The target is DNA polymerase III subunit gamma/tau from a Chitinophagaceae bacterium, possibly a single domain of it.

Target sequence: MEENALKQAWAEYILRLKEEKNPAAQPFELALLRIRDENSFEAVTANNIEKQFIEQDRNKLFAYLQGKLQNRFLQFSVIVEEKAENRPVIETTMTSKEQFLKMAEEYPLVRELKERLRLDLDY

Starting nanobody, numbered sequentially along the chain: QVQLQESGGGLVQPGGSLRLSCAASGSISSFLYTGWYRQAPGKQRELVAAISSGGYTVYADSVKGRFTISRDNAKNTVYLQMNSLKPEDTAVYYCTARERDSRGNYWGQGTQVTVSS

Here is the predicted structure of the unmutated complex.
Amino acid sequence: MEENALKQAWAEYILRLKEEKNPAAQPFELALLRIRDENSFEAVTANNIEKQFIEQDRNKLFAYLQGKLQNRFLQFSVIVEEKAENRPVIETTMTSKEQFLKMAEEYPLVRELKERLRLDLDY
Amino acid sequence: QVQLQESGGGLVQPGGSLRLSCAASGSISSFLYTGWYRQAPGKQRELVAAISSGGYTVYADSVKGRFTISRDNAKNTVYLQMNSLKPEDTAVYYCTARERDSRGNYWGQGTQVTVSS
């Protein structure tokens, strides 16, 4: 599976959620993507809340990614990366905005969509 | 800093009901989500329920149909209505929240729920 194509499709899905004003957009922005093989990847989340928000949207996400990646064998799982702490005060993960901006810098189509969406959302 | 304070715990008989409250020191409109975890003695902390800023909810399978999470933005409070309580629901219940643009979650200090005859 090509990493740039996956990250671009994921970022496009986030923008669609934002256009719909779907509050699930930000758990998707926070997830880290790890490719496992030609047909599979993991979305790594910080906790079960963020996992469940992504899983709630699984069917739509799956159909979208299969179409965008042209991969009928696509598989993915949502993985919680557990911490040893019972009661974290401050986590070290990037904010959803910081992670999205990093993706927009790396992928021209995502950058272009961000610019259009930003103009529409500010009004 | 956001502070979260749980209340409403206590002792209840099996089949009974309790309503937990999680009051925030800041505006809950700034949160991506607020949720409840619980931890029984000798067990790992587990998700119970969460509610997003837009009102979308998620529940653990073990509580679905019995518990209802809700929020009241005017009171800066998130509620967990717990019905048909079972001894297995006995735990310390923790409120957690994630602010927009924060790097992590805030946690309350917990409230004890004991379901026993």

All structures and binding effects described here come from computation rather than measurement.

The first trial, p.Tyr33Lys/p.Ser53Trp, puts a positive charge in the binder's CDR1 and a bulky ring in its CDR2. The starting design, which serves as the baseline, cannot be placed reliably on the target, so neither old residue has known contacts. Predicted binding goes down. The variant cannot be placed either, leaving the loss unexplained.

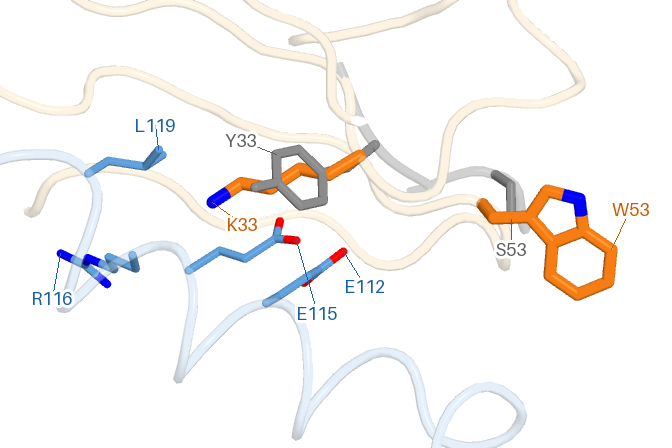
The p.Tyr33Lys/p.Ser53Trp trial near target Glu112, Glu115, Arg116 and Leu119, with old side chains in gray, new ones in orange and target residues in blue. The close-ups each come from a single predicted structure, whose polar contacts are dashed; the description keeps to bonds found in a majority of the models.

The mutations p.Ser52Phe/p.Val58Ile enlarge two CDR2 residues whose partners are likewise unknown. With them, the complex is predicted to form less readily. Its arrangement remains uncertain, and either mutation could be responsible.

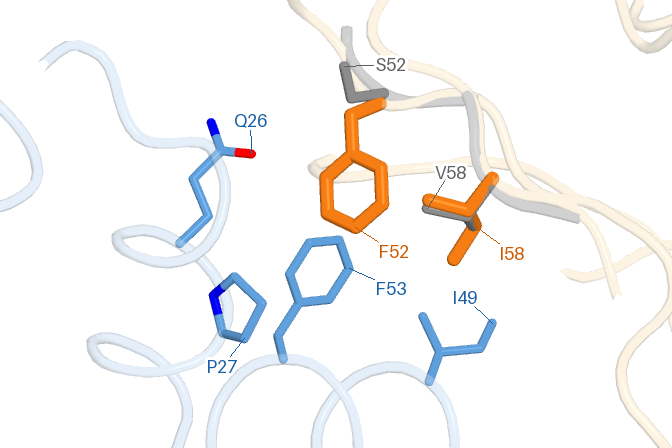
The p.Ser52Phe/p.Val58Ile mutations with target Gln26, Pro27, Ile49 and Phe53.

In p.Tyr33His/p.Ala50Ser, the CDR1 tyrosine gives way to a smaller ring and a CDR2 alanine gains a hydroxyl. Modelled binding with this pair worsens, and there are no dependable contacts, before or after, to show why.

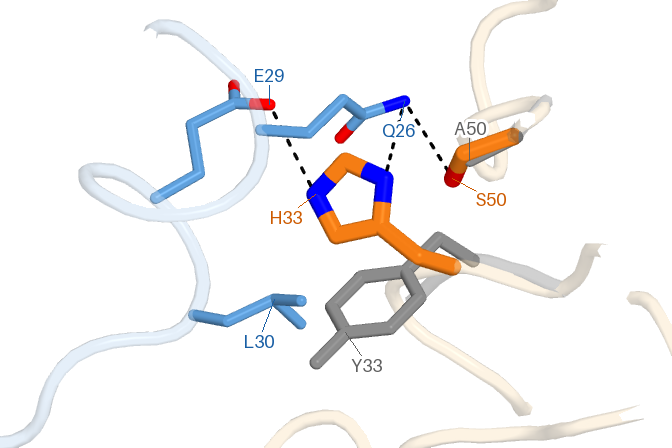
The p.Tyr33His/p.Ala50Ser mutations with target Gln26, Glu29 and Leu30.

The next trial makes p.Tyr33Arg alone, exchanging the ring for a long, charged side chain. Relative to the baseline, the predicted interaction is weaker. No reliable pose emerges, but the result suggests that tyrosine supplies something arginine cannot.

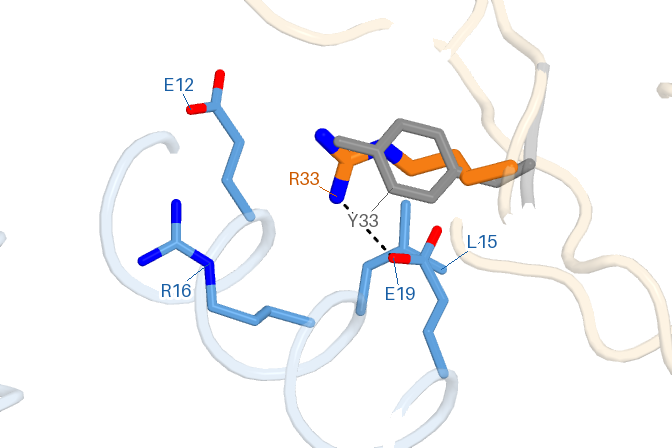
The p.Tyr33Arg mutation with target Glu12, Leu15, Arg16 and Glu19.

The mutation p.Tyr56Phe removes the hydroxyl from a CDR2 tyrosine with no established partners. When it is introduced, the computed verdict is essentially no change, and the baseline is retained. The hydroxyl seems dispensable in this background, although the binding mode is still unresolved.

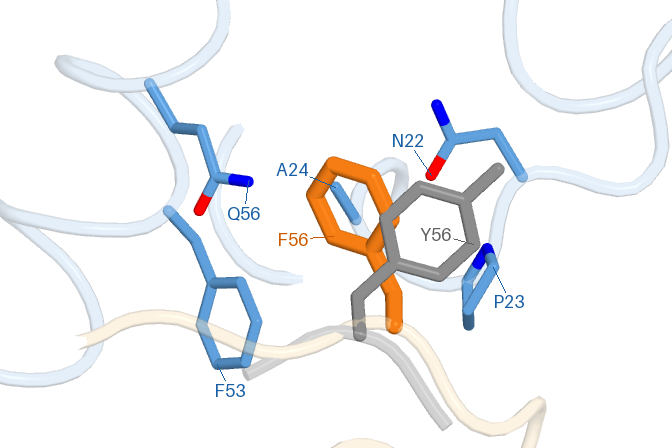
The p.Tyr56Phe mutation with target Pro23, Ala24, Phe53 and Gln56.

With p.Tyr33Ser/p.Ser52Gly, one residue shrinks in each of CDR1 and CDR2. Predicted binding goes down. Both designs lack a trustworthy pose, so the loss cannot be traced to a contact.

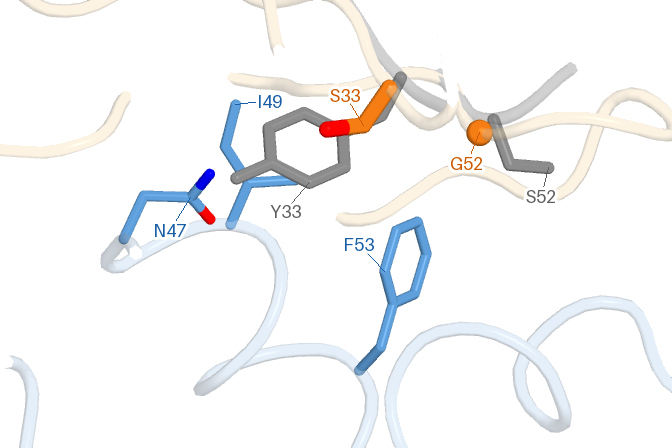
The p.Tyr33Ser/p.Ser52Gly mutations with target Asn47, Ile49 and Phe53.

The pair p.Tyr33Phe/p.Ile51Gly keeps the CDR1 ring without its hydroxyl and removes a hydrophobic side chain from CDR2. Upon these changes, the complex is expected to form less readily, again in no definite orientation. Position 51 commonly faces the nanobody core, so glycine might loosen the fold, and the hydroxyl's importance cannot be judged from this trial.

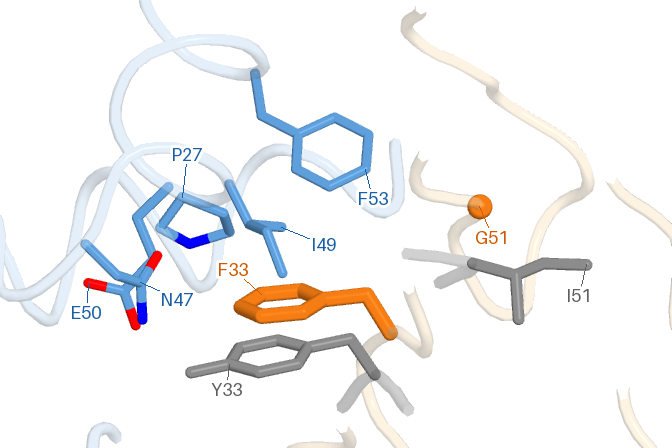
The p.Tyr33Phe/p.Ile51Gly mutations with target Asn47, Ile49, Glu50 and Phe53.

The single mutation p.Tyr33Gly removes the tyrosine side chain altogether. Computed binding worsens, and the pose stays uncertain. Every variant replacing binder Tyr33 has fallen below the baseline, two of them with no other mutation, which suggests that this side chain is useful.

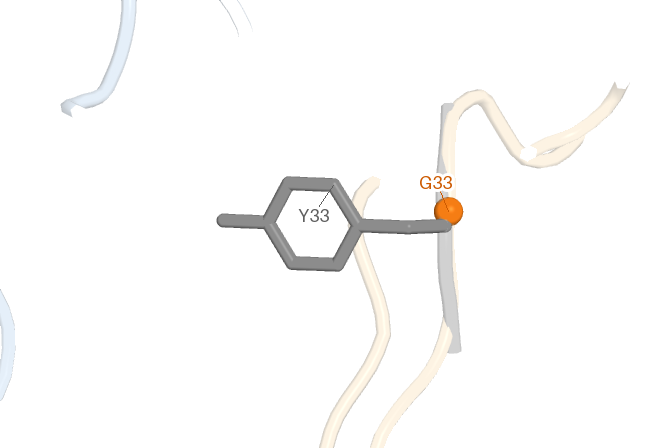
The p.Tyr33Gly mutation, with no target residue close enough to be drawn.

The trial p.Thr34Met/p.Gly104Pro lengthens a CDR1 side chain and restricts the CDR3 backbone, at positions with no known contacts. Relative to the baseline, the predicted interaction is stronger, and both mutations are carried forward. The binder now has a credible pose, yet neither new residue touches the target consistently. The benefit may be indirect: methionine could fill the core beneath CDR1, while proline could stiffen CDR3. Their contributions cannot be separated.

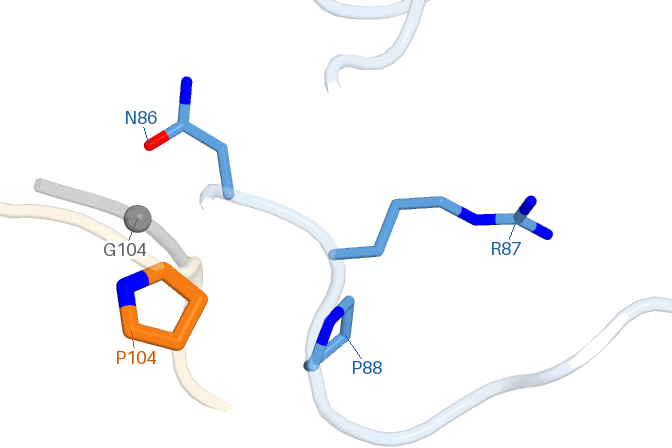
The p.Gly104Pro mutation with target Asn86, Arg87 and Pro88.

In the new baseline, binder Ser52 rests against Phe53 on a target helix, and p.Ser52Phe is now tried alone. The computed verdict is severe impairment. The pose becomes unreliable, plausibly because a large ring does not fit a space that accommodates serine. The same crowding may have contributed to the earlier result with p.Ser52Phe/p.Val58Ile.

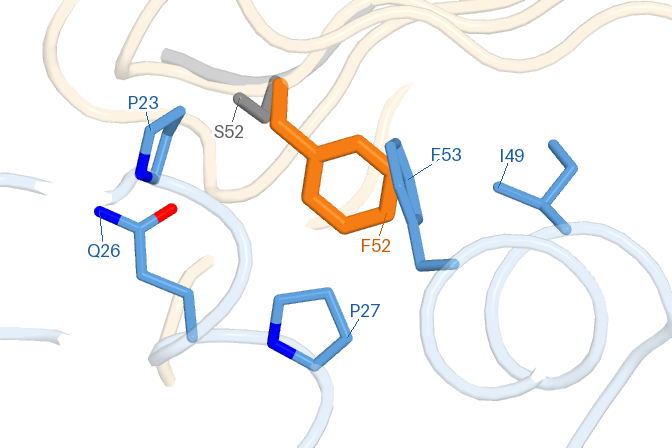
The p.Ser52Phe mutation with target Pro23, Gln26, Pro27, Ile49 and Phe53.

The mutation p.Ser52Asn replaces that same serine, next to target Phe53, with a somewhat longer amide. Predicted binding goes up, and the variant becomes the baseline. Binder Asn52 still packs against target Phe53 and adds a hydrogen bond to the backbone of target Pro23. The pose shifts, and the backbone of binder Leu32 gains a hydrogen bond to target Gln26. Asparagine appears long enough to reach a polar partner while avoiding the bulk of phenylalanine.

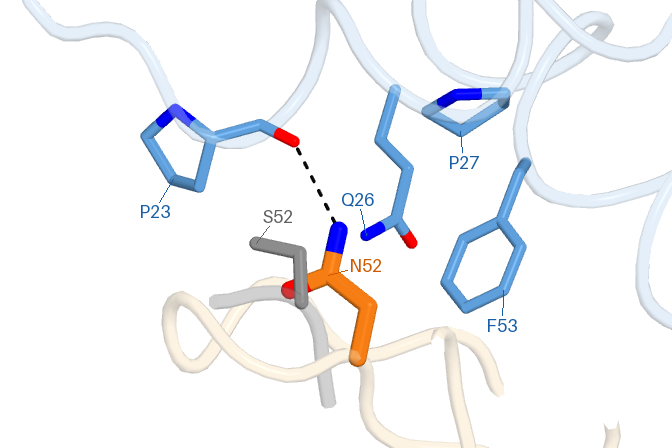
The p.Ser52Asn mutation with target Pro23, Gln26, Pro27 and Phe53.

Binder Tyr56 lies across target Pro23, Ala24, Phe53 and Gln56, and p.Tyr56Val substitutes a short, branched side chain. With this mutation, the complex is predicted to form far less readily. Of those partners, valine retains only Phe53. The binder moves and loses both recently gained hydrogen bonds, with its Asn52 now merely resting on target Pro23. The broad ring probably holds CDR2 in position across two helical stretches of the target.

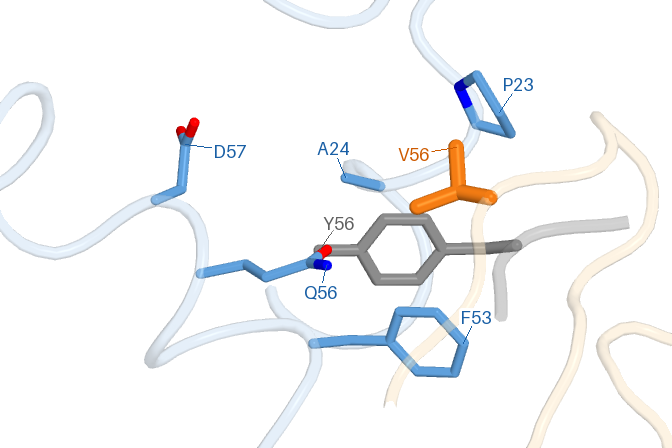
The p.Tyr56Val mutation with target Pro23, Ala24, Phe53, Gln56 and Asp57.

The mutation p.Tyr56Ile offers the same target patch a slightly larger aliphatic group in place of the tyrosine. Modelled binding worsens sharply. Isoleucine reaches target Pro23 and Phe53 but misses Ala24 and Gln56, and the pose again shifts at the cost of the same hydrogen bonds. Since phenylalanine was tolerated in the starting design, the likely requirement is a flat aromatic surface, which hydrophobicity alone does not replace.

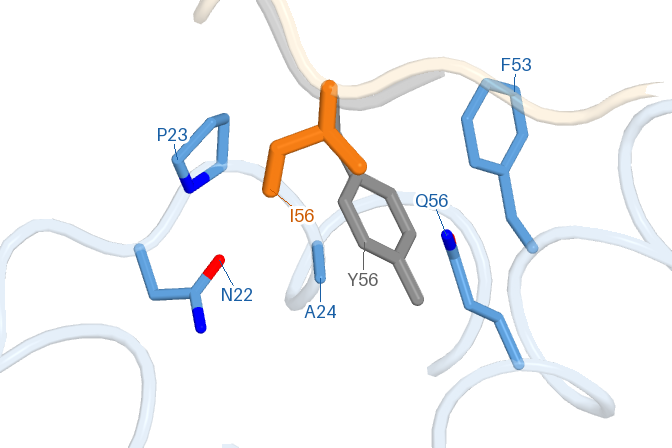
The p.Tyr56Ile mutation with target Pro23, Ala24, Phe53 and Gln56.

Binder Gly54, in CDR2, only grazes target Pro23, and p.Gly54Phe gives it a large side chain. Relative to the baseline, the predicted interaction is much weaker, and no dependable pose remains. The ring may collide with the target, or the loop may need a backbone conformation that glycine adopts most easily.

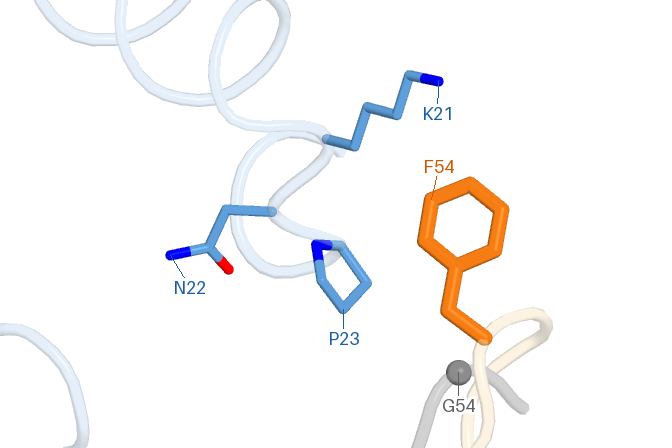
The p.Gly54Phe mutation with target Lys21, Asn22 and Pro23.

The mutation p.Thr57Tyr alters a CDR2 residue whose backbone forms a hydrogen bond with target Gln56. When it is introduced, the computed verdict is a large impairment, and the binder can no longer be placed with confidence. A backbone bond does not directly require threonine, so the effect may arise through crowding or a change in loop shape.

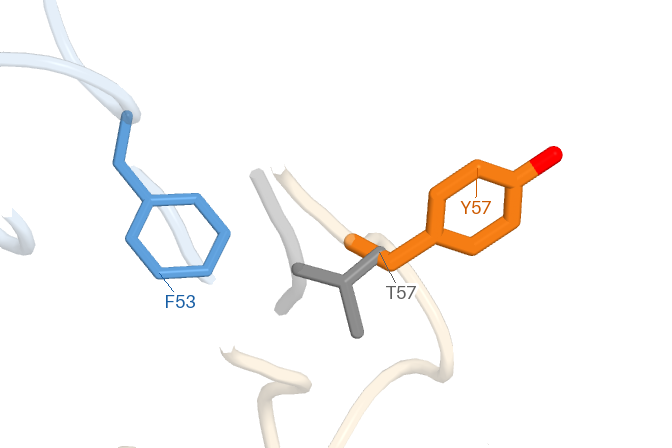
The p.Thr57Tyr mutation with target Phe53.

The trial p.Thr57Ile/p.Asn105Ser changes that same threonine, bonded through its backbone to target Gln56, along with a CDR3 asparagine that brushes target Asn47 and Glu85. Predicted binding goes up, and both mutations enter the baseline. Binder Ile57 keeps the backbone bond and Ser105 keeps the same faint contacts, so the contacts do not explain the gain. Isoleucine shares threonine's branching at the beta carbon and may preserve the local shape where tyrosine does not, but neither mutation can be credited alone.

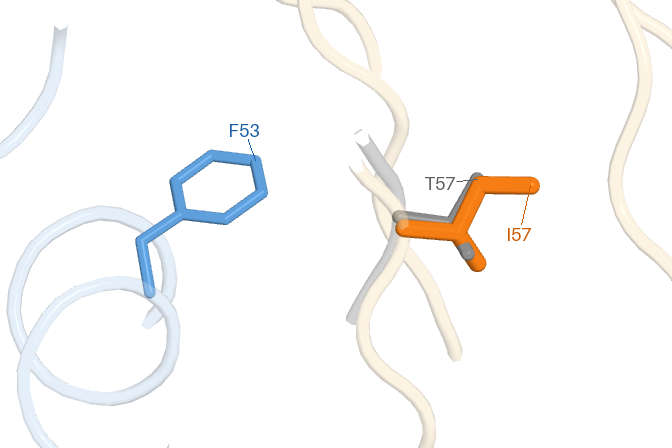
The p.Thr57Ile mutation with target Phe53.

The pair p.Leu32Ser/p.Ile57Tyr changes both CDR1 and CDR2. Binder Leu32 packs against target Gln26 and Leu30 and bonds to Gln26 through its backbone, while Ile57 maintains the backbone bond to target Gln56. Upon these mutations, the complex is expected to form much less readily, and the pose loses its definition. Removing the leucine's packing may hurt, but tyrosine at position 57 was already damaging alone and could account for the result.

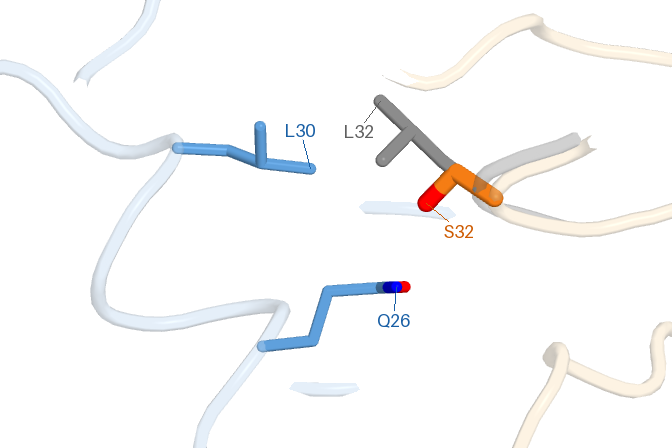
The p.Leu32Ser mutation with target Gln26 and Leu30.

The mutation p.Ser102Thr adds a methyl group to a CDR3 residue in light contact with target Glu85, Arg87 and Pro88. Computed binding improves, and the mutation is kept. Threonine itself only skims target Arg87, Pro88 and Val89, but the neighbouring binder Asp101 now packs against target Leu30. The branched side chain may therefore help by adjusting how CDR3 sits.

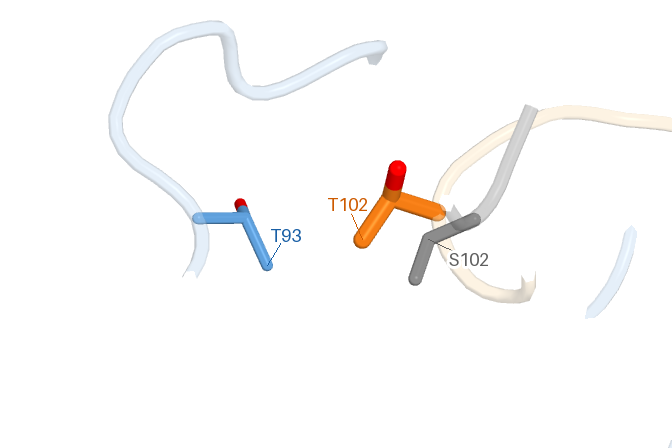
The p.Ser102Thr mutation with target Thr93.

This variant is the best design overall, with a confidently modelled interface and far better predicted binding than the start. It carries p.Thr34Met/p.Ser52Asn/p.Thr57Ile/p.Ser102Thr/p.Gly104Pro/p.Asn105Ser.

Final sequence: QVQLQESGGGLVQPGGSLRLSCAASGSISSFLYMGWYRQAPGKQRELVAAINSGGYIVYADSVKGRFTISRDNAKNTVYLQMNSLKPEDTAVYYCTARERDTRPSYWGQGTQVTVSS

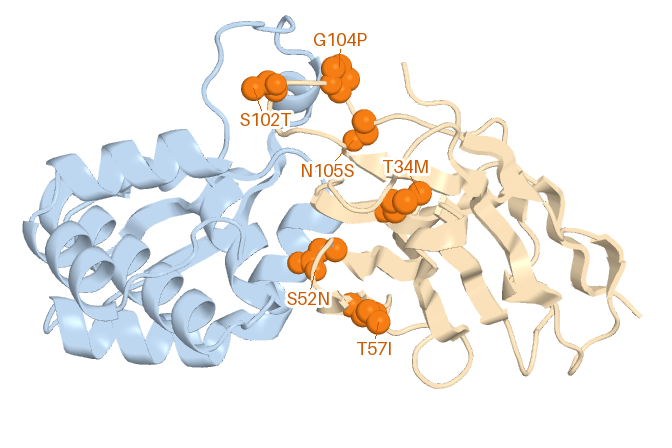
The whole final complex, with the target in pale blue, the binder in pale orange and the side chains that differ from the start as orange spheres.

The predictions favor a binder that covers two helical stretches of this target, one from Pro23 to Leu30 and the other from Ile49 to Gln56, with CDR2 spanning them. Binder position 56 appears to need an aromatic ring: in the final model, its tyrosine lies against target Pro23, Ala24, Pro27, Phe53 and Gln56 and hydrogen-bonds to the backbone of Phe53. Position 52 favors a compact amide that bonds to the backbone of target Pro23 while packing against Gln26 and Phe53. Tyrosine is preferred at position 33, where it packs against target Ile49, Glu50 and Phe53 and hydrogen-bonds to Asn47 and Glu50. This combination of ring and hydroxyl may explain why no replacement fared as well.

The surrounding modelled contacts are less thoroughly tested. Target Ile49 is met by binder Ala50 and the framework residues Tyr37 and Leu47, and binder Val58 covers target Gln52, Phe53 and Gln56, suggesting a preference for nonpolar surfaces here. Target Gln26 forms hydrogen bonds with binder Ser53 and the backbone of Leu32, and target Gln56 with the backbone of binder Ile57. In CDR3, the positive Arg98 forms a salt bridge with target Glu50, while Asp101, Arg103 and Pro104 rest on target Leu30, Val89 and Glu85, respectively.

The predictions also favor threonine at binder position 102 and, as pairs, Met34 with Pro104 and Ile57 with Ser105, perhaps because they shape the binding loops. They argue against replacing Tyr33, against branched aliphatic residues at position 56, and against bulky aromatic rings at positions 52, 54 and 57, where the binder seems to need small or moderately sized side chains.